Mutating a minibinder against a bacterial nucleoside diphosphate kinase regulator

Target, the nucleoside diphosphate kinase regulator: MIKRKIYITEKDKVKLRNLFGKTLGMSNNDLKSMKELLEEIERAEVMTDENIDETVITMNSTFVVEDINTHKEYDYTIVYPEFADSSKNKISILAPVGTALLGYKVGDIVEWSVPAGKRKFRIKEMLYQPEAAVKSLNKVK

Starting minibinder: MNFDPYFRRYFELIDRMEELEDRLAAAGGKSPELKRQLRETNAEIMKLILGFAPDLAKEQARQAREKKGNNQ

Backbone model:
Amino acid sequence: MIKRKIYITEKDKVKLRNLFGKTLGMSNNDLKSMKELLEEIERAEVMTDENIDETVITMNSTFVVEDINTHKEYDYTIVYPEFADSSKNKISILAPVGTALLGYKVGDIVEWSVPAGKRKFRIKEMLYQPEAAVKSLNKVK
Amino acid sequence: MNFDPYFRRYFELIDRMEELEDRLAAAGGKSPELKRQLRETNAEIMKLILGFAPDLAKEQARQAREKKGNNQ
Repeated sequence: MIKRKIYITEKDKVKLRNLFGKTLGMSNNDLKSMKELLEEIERAEVMTDENIDETVITMNSTFVVEDINTHKEYDYTIVYPEFADSSKNKISILAPVGTALLGYKVGDIVEWSVPAGKRKFRIKEMLYQPEAAVKSLNKVK
Repeated sequence: MNFDPYFRRYFELIDRMEELEDRLAAAGGKSPELKRQLRETNAEIMKLILGFAPDLAKEQARQAREKKGNNQ
């Protein structure tokens, strides 16, 4: 099975590696998610904030995903664990959704396993990418 | 700093934890030996993380000194 290429900024990679040192006392599920996250970021293509494509899911990005079978849509913002807030759709990077989606692009189809089998989601739309927002402000100057 | 030995060992320990959890579930959650092995595996994970955090802090401090030294 061929995994799609993923992209990460150098700043996000450094911060996510540092998260490993902060996993003491976390649940076994969070430890498992940390393993999956480390596997993904180590294979990722590293980009600068200036060069990363504006449709890539980065830390603190807000985006829309669609379940391919039900067509139900979900809005998420992927955040570091200390900023998680489900009432505002701020989902920890260590949650299954977060670990599955970091570094993928709008248009990509991503899978993860649930007890009933695999579910497929399409990354439908980027609503806010911090890196793109900064670049837009610099262009107005 | 070479992250590879920490992450490789971490991956091994998580795989072991998952295997033990699966076997414990198949035993109905009632195997003292599997519970003991799971506790030992979790202790090894804790030890690994505790060893990683100080080494990372030392590397970050070294890098900060190099940046300031290069300004001279």

All structures and binding outcomes here were predicted by computation, and none was measured.

Mutant 1. Changing binder glutamate 21 to leucine was predicted to diminish binding severely relative to the starting design, which served as the current lead. From the binder's first helix, Glu21 had made a hydrogen bond to target Asn28 and a salt bridge with target Lys32. Leucine has neither a charge nor a polar tip, so it could offer neither interaction. The mutant could not be placed on the target with confidence, which suggested that this polar pairing helped to fix the binder's position. The mutation was dropped.

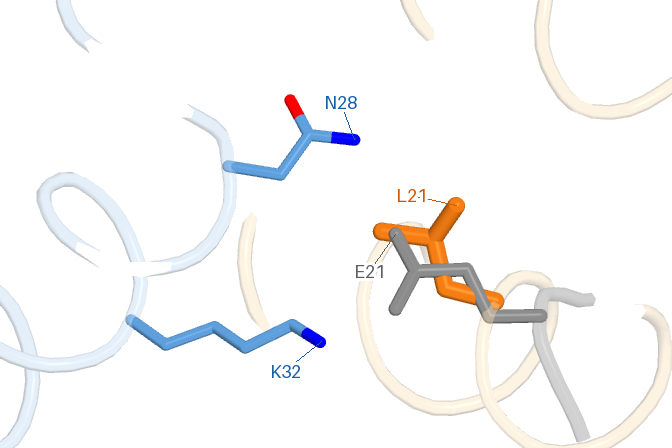
Binder glutamate 21 to leucine, overlaid on the earlier pose near target Asn28 and Lys32, with the old side chain in gray, the new one in orange and target residues in blue. Here and below, any dashes link polar atoms that lie close in one sampled model; some don't hold up in repeat predictions, and the text doesn't count them.

Mutant 2. The pair of asparagine 42 to aspartate and leucine 48 to isoleucine, both in the binder's second helix, was strongly disfavored by the calculation. Asn42 had only grazed target Asn28, and Leu48 had only grazed target Phe20. The mutant gave no reliable bound structure, a result that such faint contacts did not explain. Aspartate adds a negative charge and isoleucine is less comfortable in a helix than leucine, but the two effects could not be separated. The starting design remained the current lead.

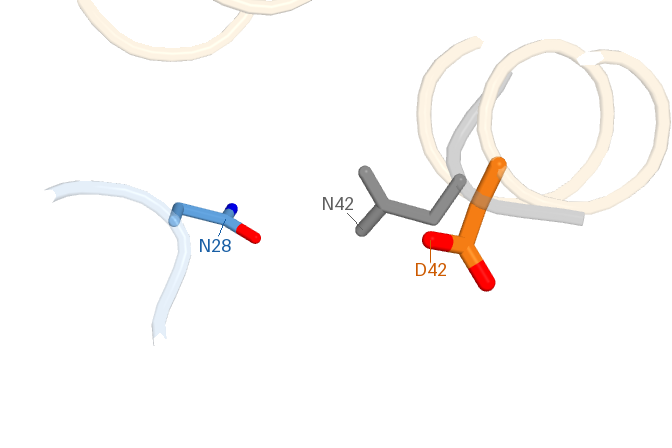
Binder asparagine 42 to aspartate, overlaid on the earlier pose beside target Asn28.

Mutant 3. Mutating phenylalanine 3 to methionine was predicted to be harmless, though no improvement. Near the beginning of the binder's first helix, Phe3 had brushed target Arg17, and methionine made no consistent contact with the target. The aromatic ring therefore appeared to contribute little at this edge of the interface. With nothing gained, the current lead kept Phe3.

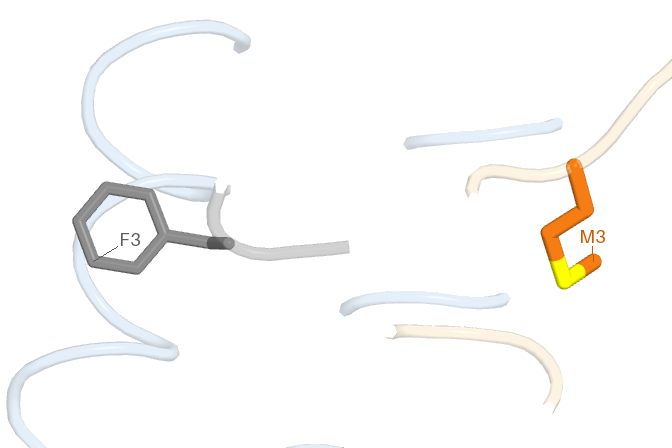
Binder phenylalanine 3 to methionine, with the old binder overlaid on the new pose and no target residue near enough to draw.

Mutant 4. With leucine 50 changed to arginine, the binder was predicted to bind more tightly. Leu50, in the second helix, had rested against Leu24 in a loop of the target, and arginine did the same. The unchanged contact did not account for the gain. One possibility was that arginine's long hydrocarbon stem could still cover the target leucine while its charged end faced water, a good arrangement for a partly exposed position. This mutant became the current lead.

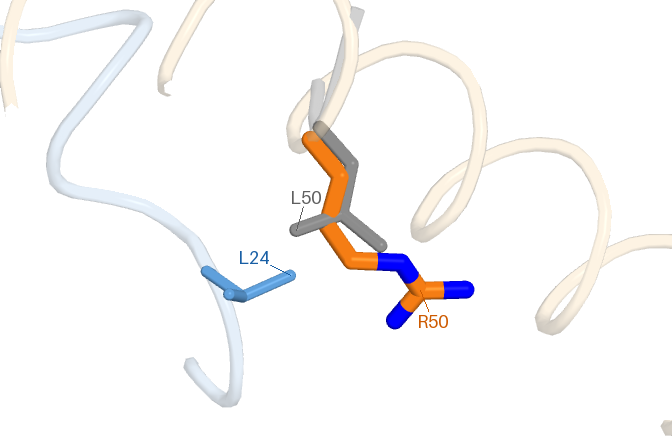
Binder leucine 50 to arginine, next to target Leu24.

Mutant 5. The calculation disfavored phenylalanine 11 to isoleucine. The ring of Phe11, on the binder's first helix, had lain across Lys35, Leu38 and Glu39 of a target helix. Isoleucine reached only Lys35, and elsewhere binder Leu56 lost touch with target Asn18. Lysine and glutamate have nonpolar stems that can join a leucine to form a surface for a flat ring. A shorter, branched side chain apparently could not span that surface, even though it was hydrophobic. Phe11 was retained.

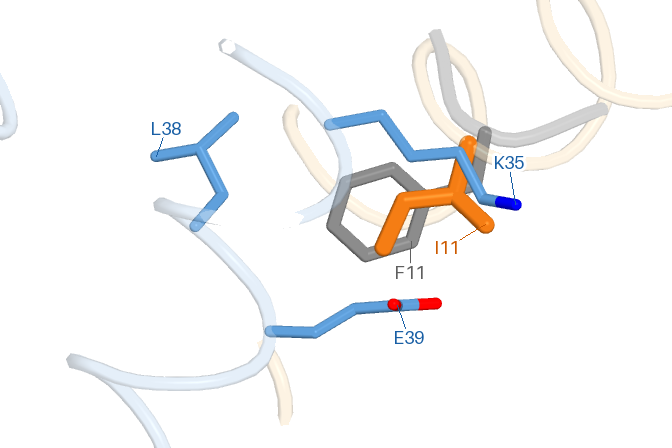
Binder phenylalanine 11 to isoleucine, with target Lys35, Leu38 and Glu39.

Mutant 6. Replacing the binder's asparagine 42 with arginine was predicted to boost binding. Where asparagine had only skimmed target Asn28, arginine formed a hydrogen bond to that residue and another to the backbone of target Met26, in the neighboring loop. Arginine combines long reach with several hydrogen bond donors, which probably let it engage groups that asparagine was too short to use. The aspartate tried here in mutant 2 had neither feature, although it was never tested alone. Arg42 joined Arg50 in the current lead.

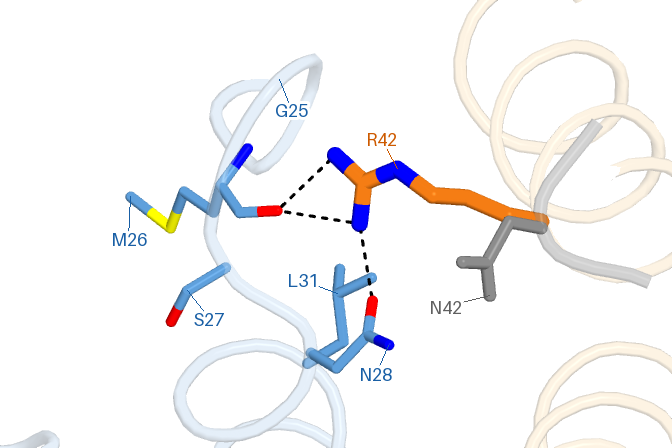
Binder asparagine 42 to arginine, with target Gly25, Met26, Ser27, Asn28 and Leu31.

Mutant 7. Alanine 53 to arginine left predicted binding about the same. Neither side chain at this position in the binder's second helix held a steady contact with the target. Elsewhere, binder Phe7 lost a contact it had by then made with target Glu42, at no evident net cost. The larger, charged side chain seemed to be tolerated without finding a partner, and the current lead was unchanged.

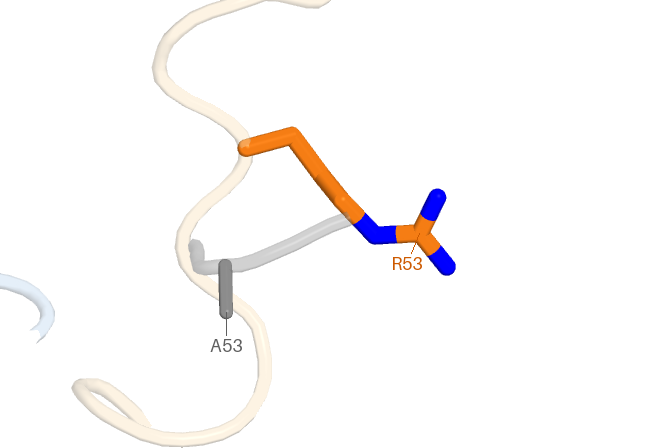
Binder alanine 53 to arginine, with no target residue close enough to be shown.

Mutant 8. Mutating tyrosine 10 to tryptophan was predicted to be very harmful. Tyr10, on the binder's first helix, had nestled among target Phe20, Leu31, Met34, Lys35 and Leu38 and had made a hydrogen bond to the backbone of Leu31. With tryptophan, no trustworthy binding arrangement emerged. Tyrosine seemed to suit this largely hydrophobic site in two ways, with a ring of fitting size and a hydroxyl able to reach the backbone. Tryptophan is bulkier and carries its hydrogen bond donor in a different place, so it may have spoiled both. Tyr10 stayed.

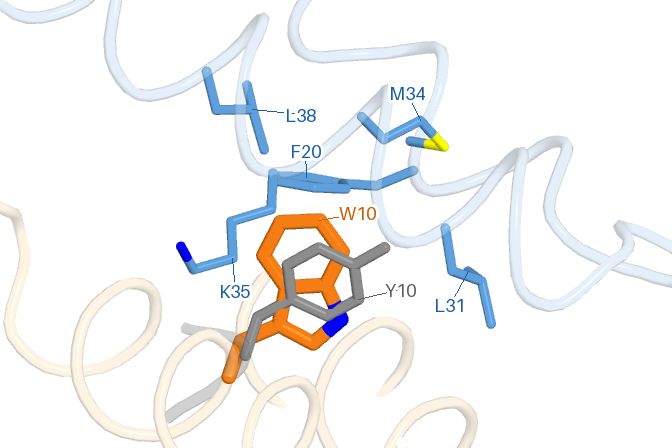
Binder tyrosine 10 to tryptophan, among target Phe20, Leu31, Met34, Lys35 and Leu38.

Mutant 9. A binder carrying phenylalanine 11 to histidine was predicted to bind much more weakly. Histidine kept the contacts with target Lys35 and Glu39 and even added a hydrogen bond to Glu39. However, it no longer touched target Leu38, and binder Met46 came away from target Leu24. Both histidine and the isoleucine of mutant 5 had given up Leu38, suggesting that position 11 needed a large nonpolar ring to cover that residue. An exposed hydrogen bond, which must compete with water, was apparently a poor substitute. The mutation was discarded.

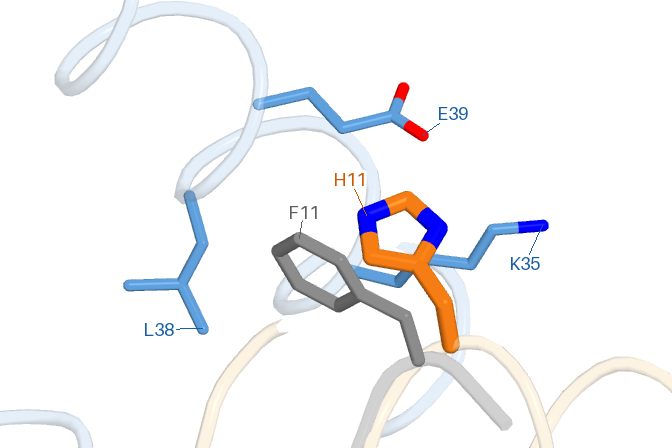
Binder phenylalanine 11 to histidine, with target Lys35, Leu38 and Glu39.

Mutant 10. Changing methionine 46 to histidine was predicted to diminish binding. In the current lead, Met46 reached from the binder's second helix to both Leu24 and Leu31 of the target. Histidine kept Leu24 but lost Leu31. A flexible, nonpolar methionine can mold itself between leucines, whereas a rigid, polar ring probably fitted that space less well. The current lead kept its methionine.

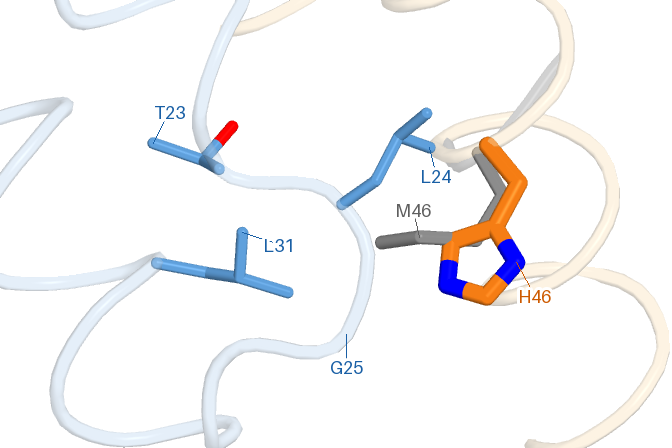
Binder methionine 46 to histidine, near target Thr23, Leu24, Gly25 and Leu31.

Mutant 11. Combining tyrosine 10 to tryptophan with glutamate 21 to glutamine was heavily disfavored by the calculation. Binder Tyr10 had occupied the site around target Phe20 and Leu31, while binder Glu21 had engaged target Asn28 and Lys32. The double mutant had no dependable bound structure. Glutamine can form hydrogen bonds but not a salt bridge, so it may have added to the damage. Tryptophan alone had already produced a similar result in mutant 8, however, leaving glutamine's own effect unknown. Neither mutation was kept.

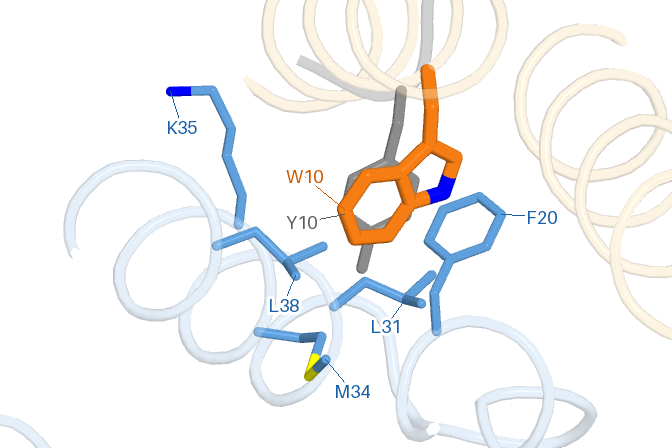
Binder tyrosine 10 to tryptophan, shown with target Phe20, Leu31, Met34, Lys35 and Leu38.

Mutant 12. Isoleucine 14 to proline was predicted to weaken binding sharply. Ile14 had pressed against target Leu31, Lys32 and Lys35 from the middle of the binder's first helix, and the mutant could not be positioned reliably. Proline lacks the backbone hydrogen that holds a helix together and tends to kink it. Besides removing a well-placed hydrophobic side chain, it may therefore have disturbed the helix that presented Tyr10, Phe11 and Glu21 to the target. The current lead stood.

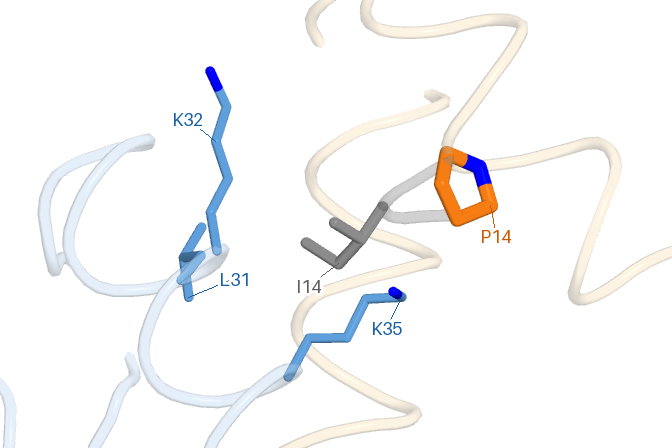
Binder isoleucine 14 to proline, overlaid on the earlier pose with target Leu31, Lys32 and Lys35.

Mutant 13. Together, leucine 48 to tyrosine and phenylalanine 52 to tyrosine were predicted to be highly harmful. In the binder's second helix, Leu48 had lightly touched target Phe20, and Phe52 had lain against target Phe20 and Gly21. The calculation did not settle on a convincing complex for the mutant. A larger ring at position 48 might have crowded the interface, or a hydroxyl at position 52 might have been buried without a partner. Neither mutation was tested separately, so the cause remained open, and both were dropped.

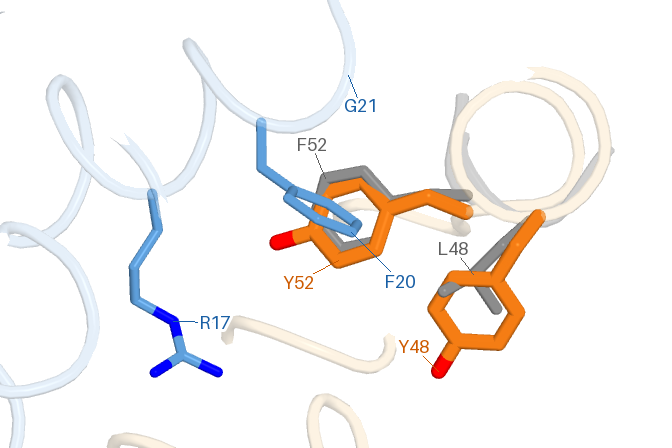
Binder leucine 48 to tyrosine and phenylalanine 52 to tyrosine, near target Arg17, Phe20 and Gly21.

Mutant 14. When arginine 50 was changed to histidine, the binder was predicted to bind more weakly. Arginine had leaned on target Leu24, but histidine made no lasting contact with the target. The loss extended to its neighbors, as binder Met46 left target Leu24 and binder Ile49 left target Thr23. Leucine and arginine had both reached Leu24 from position 50, which suggested that an aliphatic stretch of side chain helped hold the second helix against this loop. Arg50 was retained.

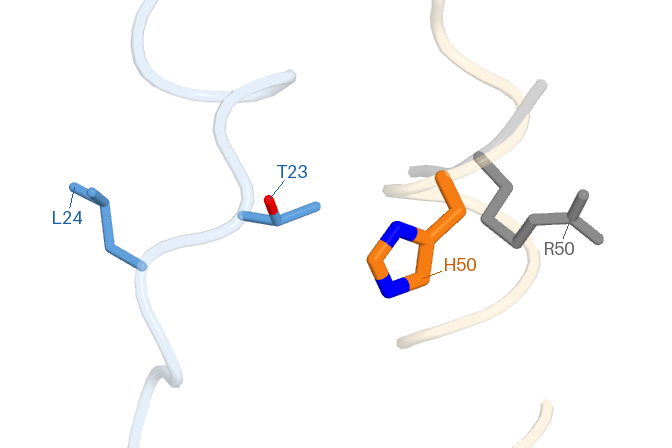
Binder arginine 50 to histidine, beside target Thr23 and Leu24.

Mutant 15. The calculation strongly disfavored changing the binder's methionine 17 to glutamine. From the first helix, Met17 had lain against target Asn28 and Lys32, the same residues that binder Glu21 engaged. With glutamine, the binder's placement became uncertain. The two side chains are similar in length, so polarity was the likelier problem. Methionine may have covered the stem of Lys32 and sheltered the nearby polar bonds in a way that a water-loving amide could not. Met17 stayed in the current lead.

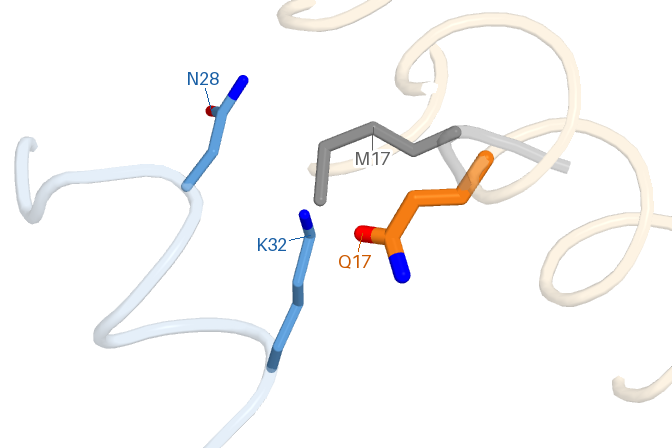
Binder methionine 17 to glutamine, overlaid on the earlier pose near target Asn28 and Lys32.

Mutant 16. Pairing phenylalanine 7 to leucine with glutamate 21 to glutamine was predicted to diminish binding greatly. Phe7, on the binder's first helix, had touched target Arg17, Phe20, Leu38 and Glu42, whereas leucine kept only Leu38 and Glu42. At binder position 21, glutamine made a hydrogen bond to target Lys32 in place of the salt bridge and lost the bond to target Asn28. Both ends of the helix thus gave up interactions, and the loss could not be assigned to either mutation alone. The pair was rejected.

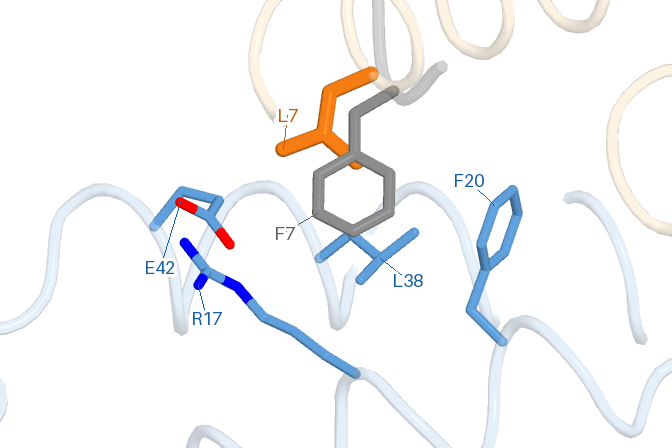
Binder phenylalanine 7 to leucine, with target Arg17, Phe20, Leu38 and Glu42.

Mutant 17. On its own, phenylalanine 7 to glutamine was predicted to make binding far weaker. Instead of sitting among target Arg17, Phe20, Leu38 and Glu42, the new side chain only glanced off Arg17 and Leu38. This single mutation showed that position 7 mattered in its own right. Like leucine in mutant 16, glutamine failed to reach target Phe20, so a broad aromatic ring was probably needed to bridge from that residue to Leu38. The current lead kept Phe7.

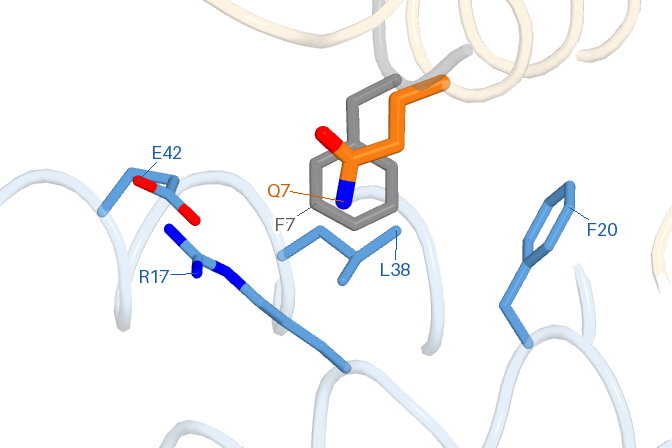
Binder phenylalanine 7 to glutamine, with target Arg17, Phe20, Leu38 and Glu42.

Mutant 18. Alanine 53 to arginine together with proline 54 to arginine was predicted to boost binding greatly. Neither original residue in the binder's second helix had held a steady target contact. Arg53 now lay against target Gly21 and made a hydrogen bond to its backbone, which is easy to approach because glycine has no side chain. Arg54 found no steady partner. Elsewhere, binder Phe52 gained a contact with target Asn18, and binder Phe7 lost target Glu42. Since Arg53 alone had been neutral in mutant 7, the gain required the mutation at position 54. Removing proline may have let the helix adjust and bring Arg53 into place, but Arg54 was never tested alone. Both mutations entered the current lead.

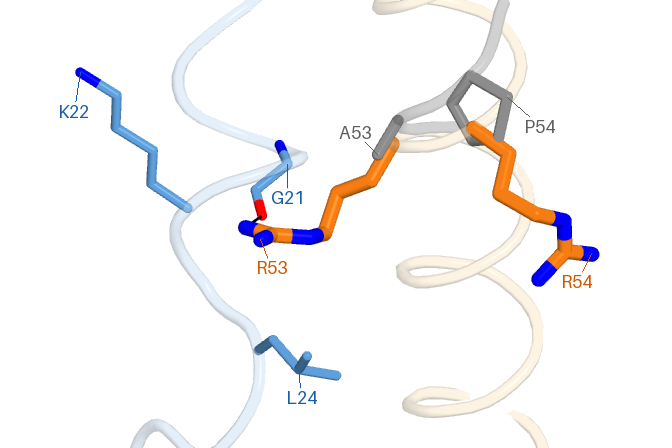
Binder alanine 53 to arginine and proline 54 to arginine, near target Gly21, Lys22 and Leu24.

Mutant 18 was the best design overall, with arginines at positions 42, 50, 53 and 54. It had a confidently modelled interface and was predicted to bind far more tightly than the starting design.

Final minibinder: MNFDPYFRRYFELIDRMEELEDRLAAAGGKSPELKRQLRETRAEIMKLIRGFRRDLAKEQARQAREKKGNNQ

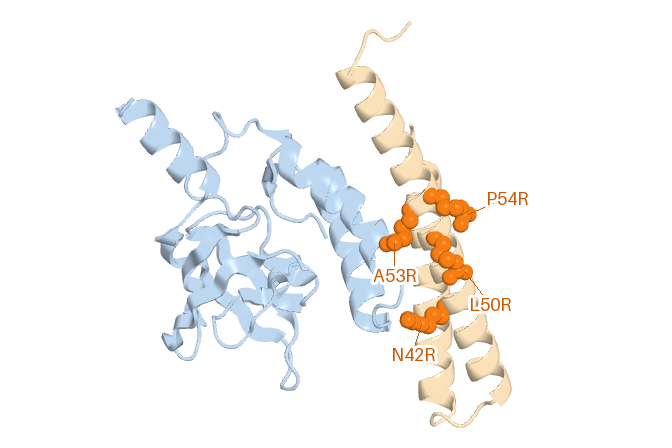
The whole final complex, with the target in pale blue, the binder in pale orange and the side chains that differ from the start as orange spheres.

On the binder's first helix, the predictions favored a close-fitting nonpolar face against target Phe20, Leu31, Met34 and Leu38 and the stems of the nearby lysines. That meant phenylalanine at positions 7 and 11, tyrosine at 10 with its bond to the target backbone, isoleucine at 14 and methionine at 17. At the rim, they favored glutamate at binder position 21, paired with target Asn28 and Lys32. Binder Asp4 and Asp15 also formed salt bridges in the final model, with target Arg17 and Lys35 respectively, although neither was mutated.

On the second helix, the predictions favored methionine at 46 and arginine at 50 against target Leu24, while binder Ile45, Leu48, Ile49, Phe52 and Leu56 supplied further packing. They also favored long hydrogen bond donors that could reach exposed target backbone: Arg42 at target Met26, and Arg53 at target Gly21 when Arg54 replaced the adjacent proline. They argued against smaller or more polar replacements for Phe7 and Phe11, tryptophan at 10, proline at 14, glutamine at 17, loss of the charge at 21, histidine at 46 or 50, and tyrosines at 48 and 52 together.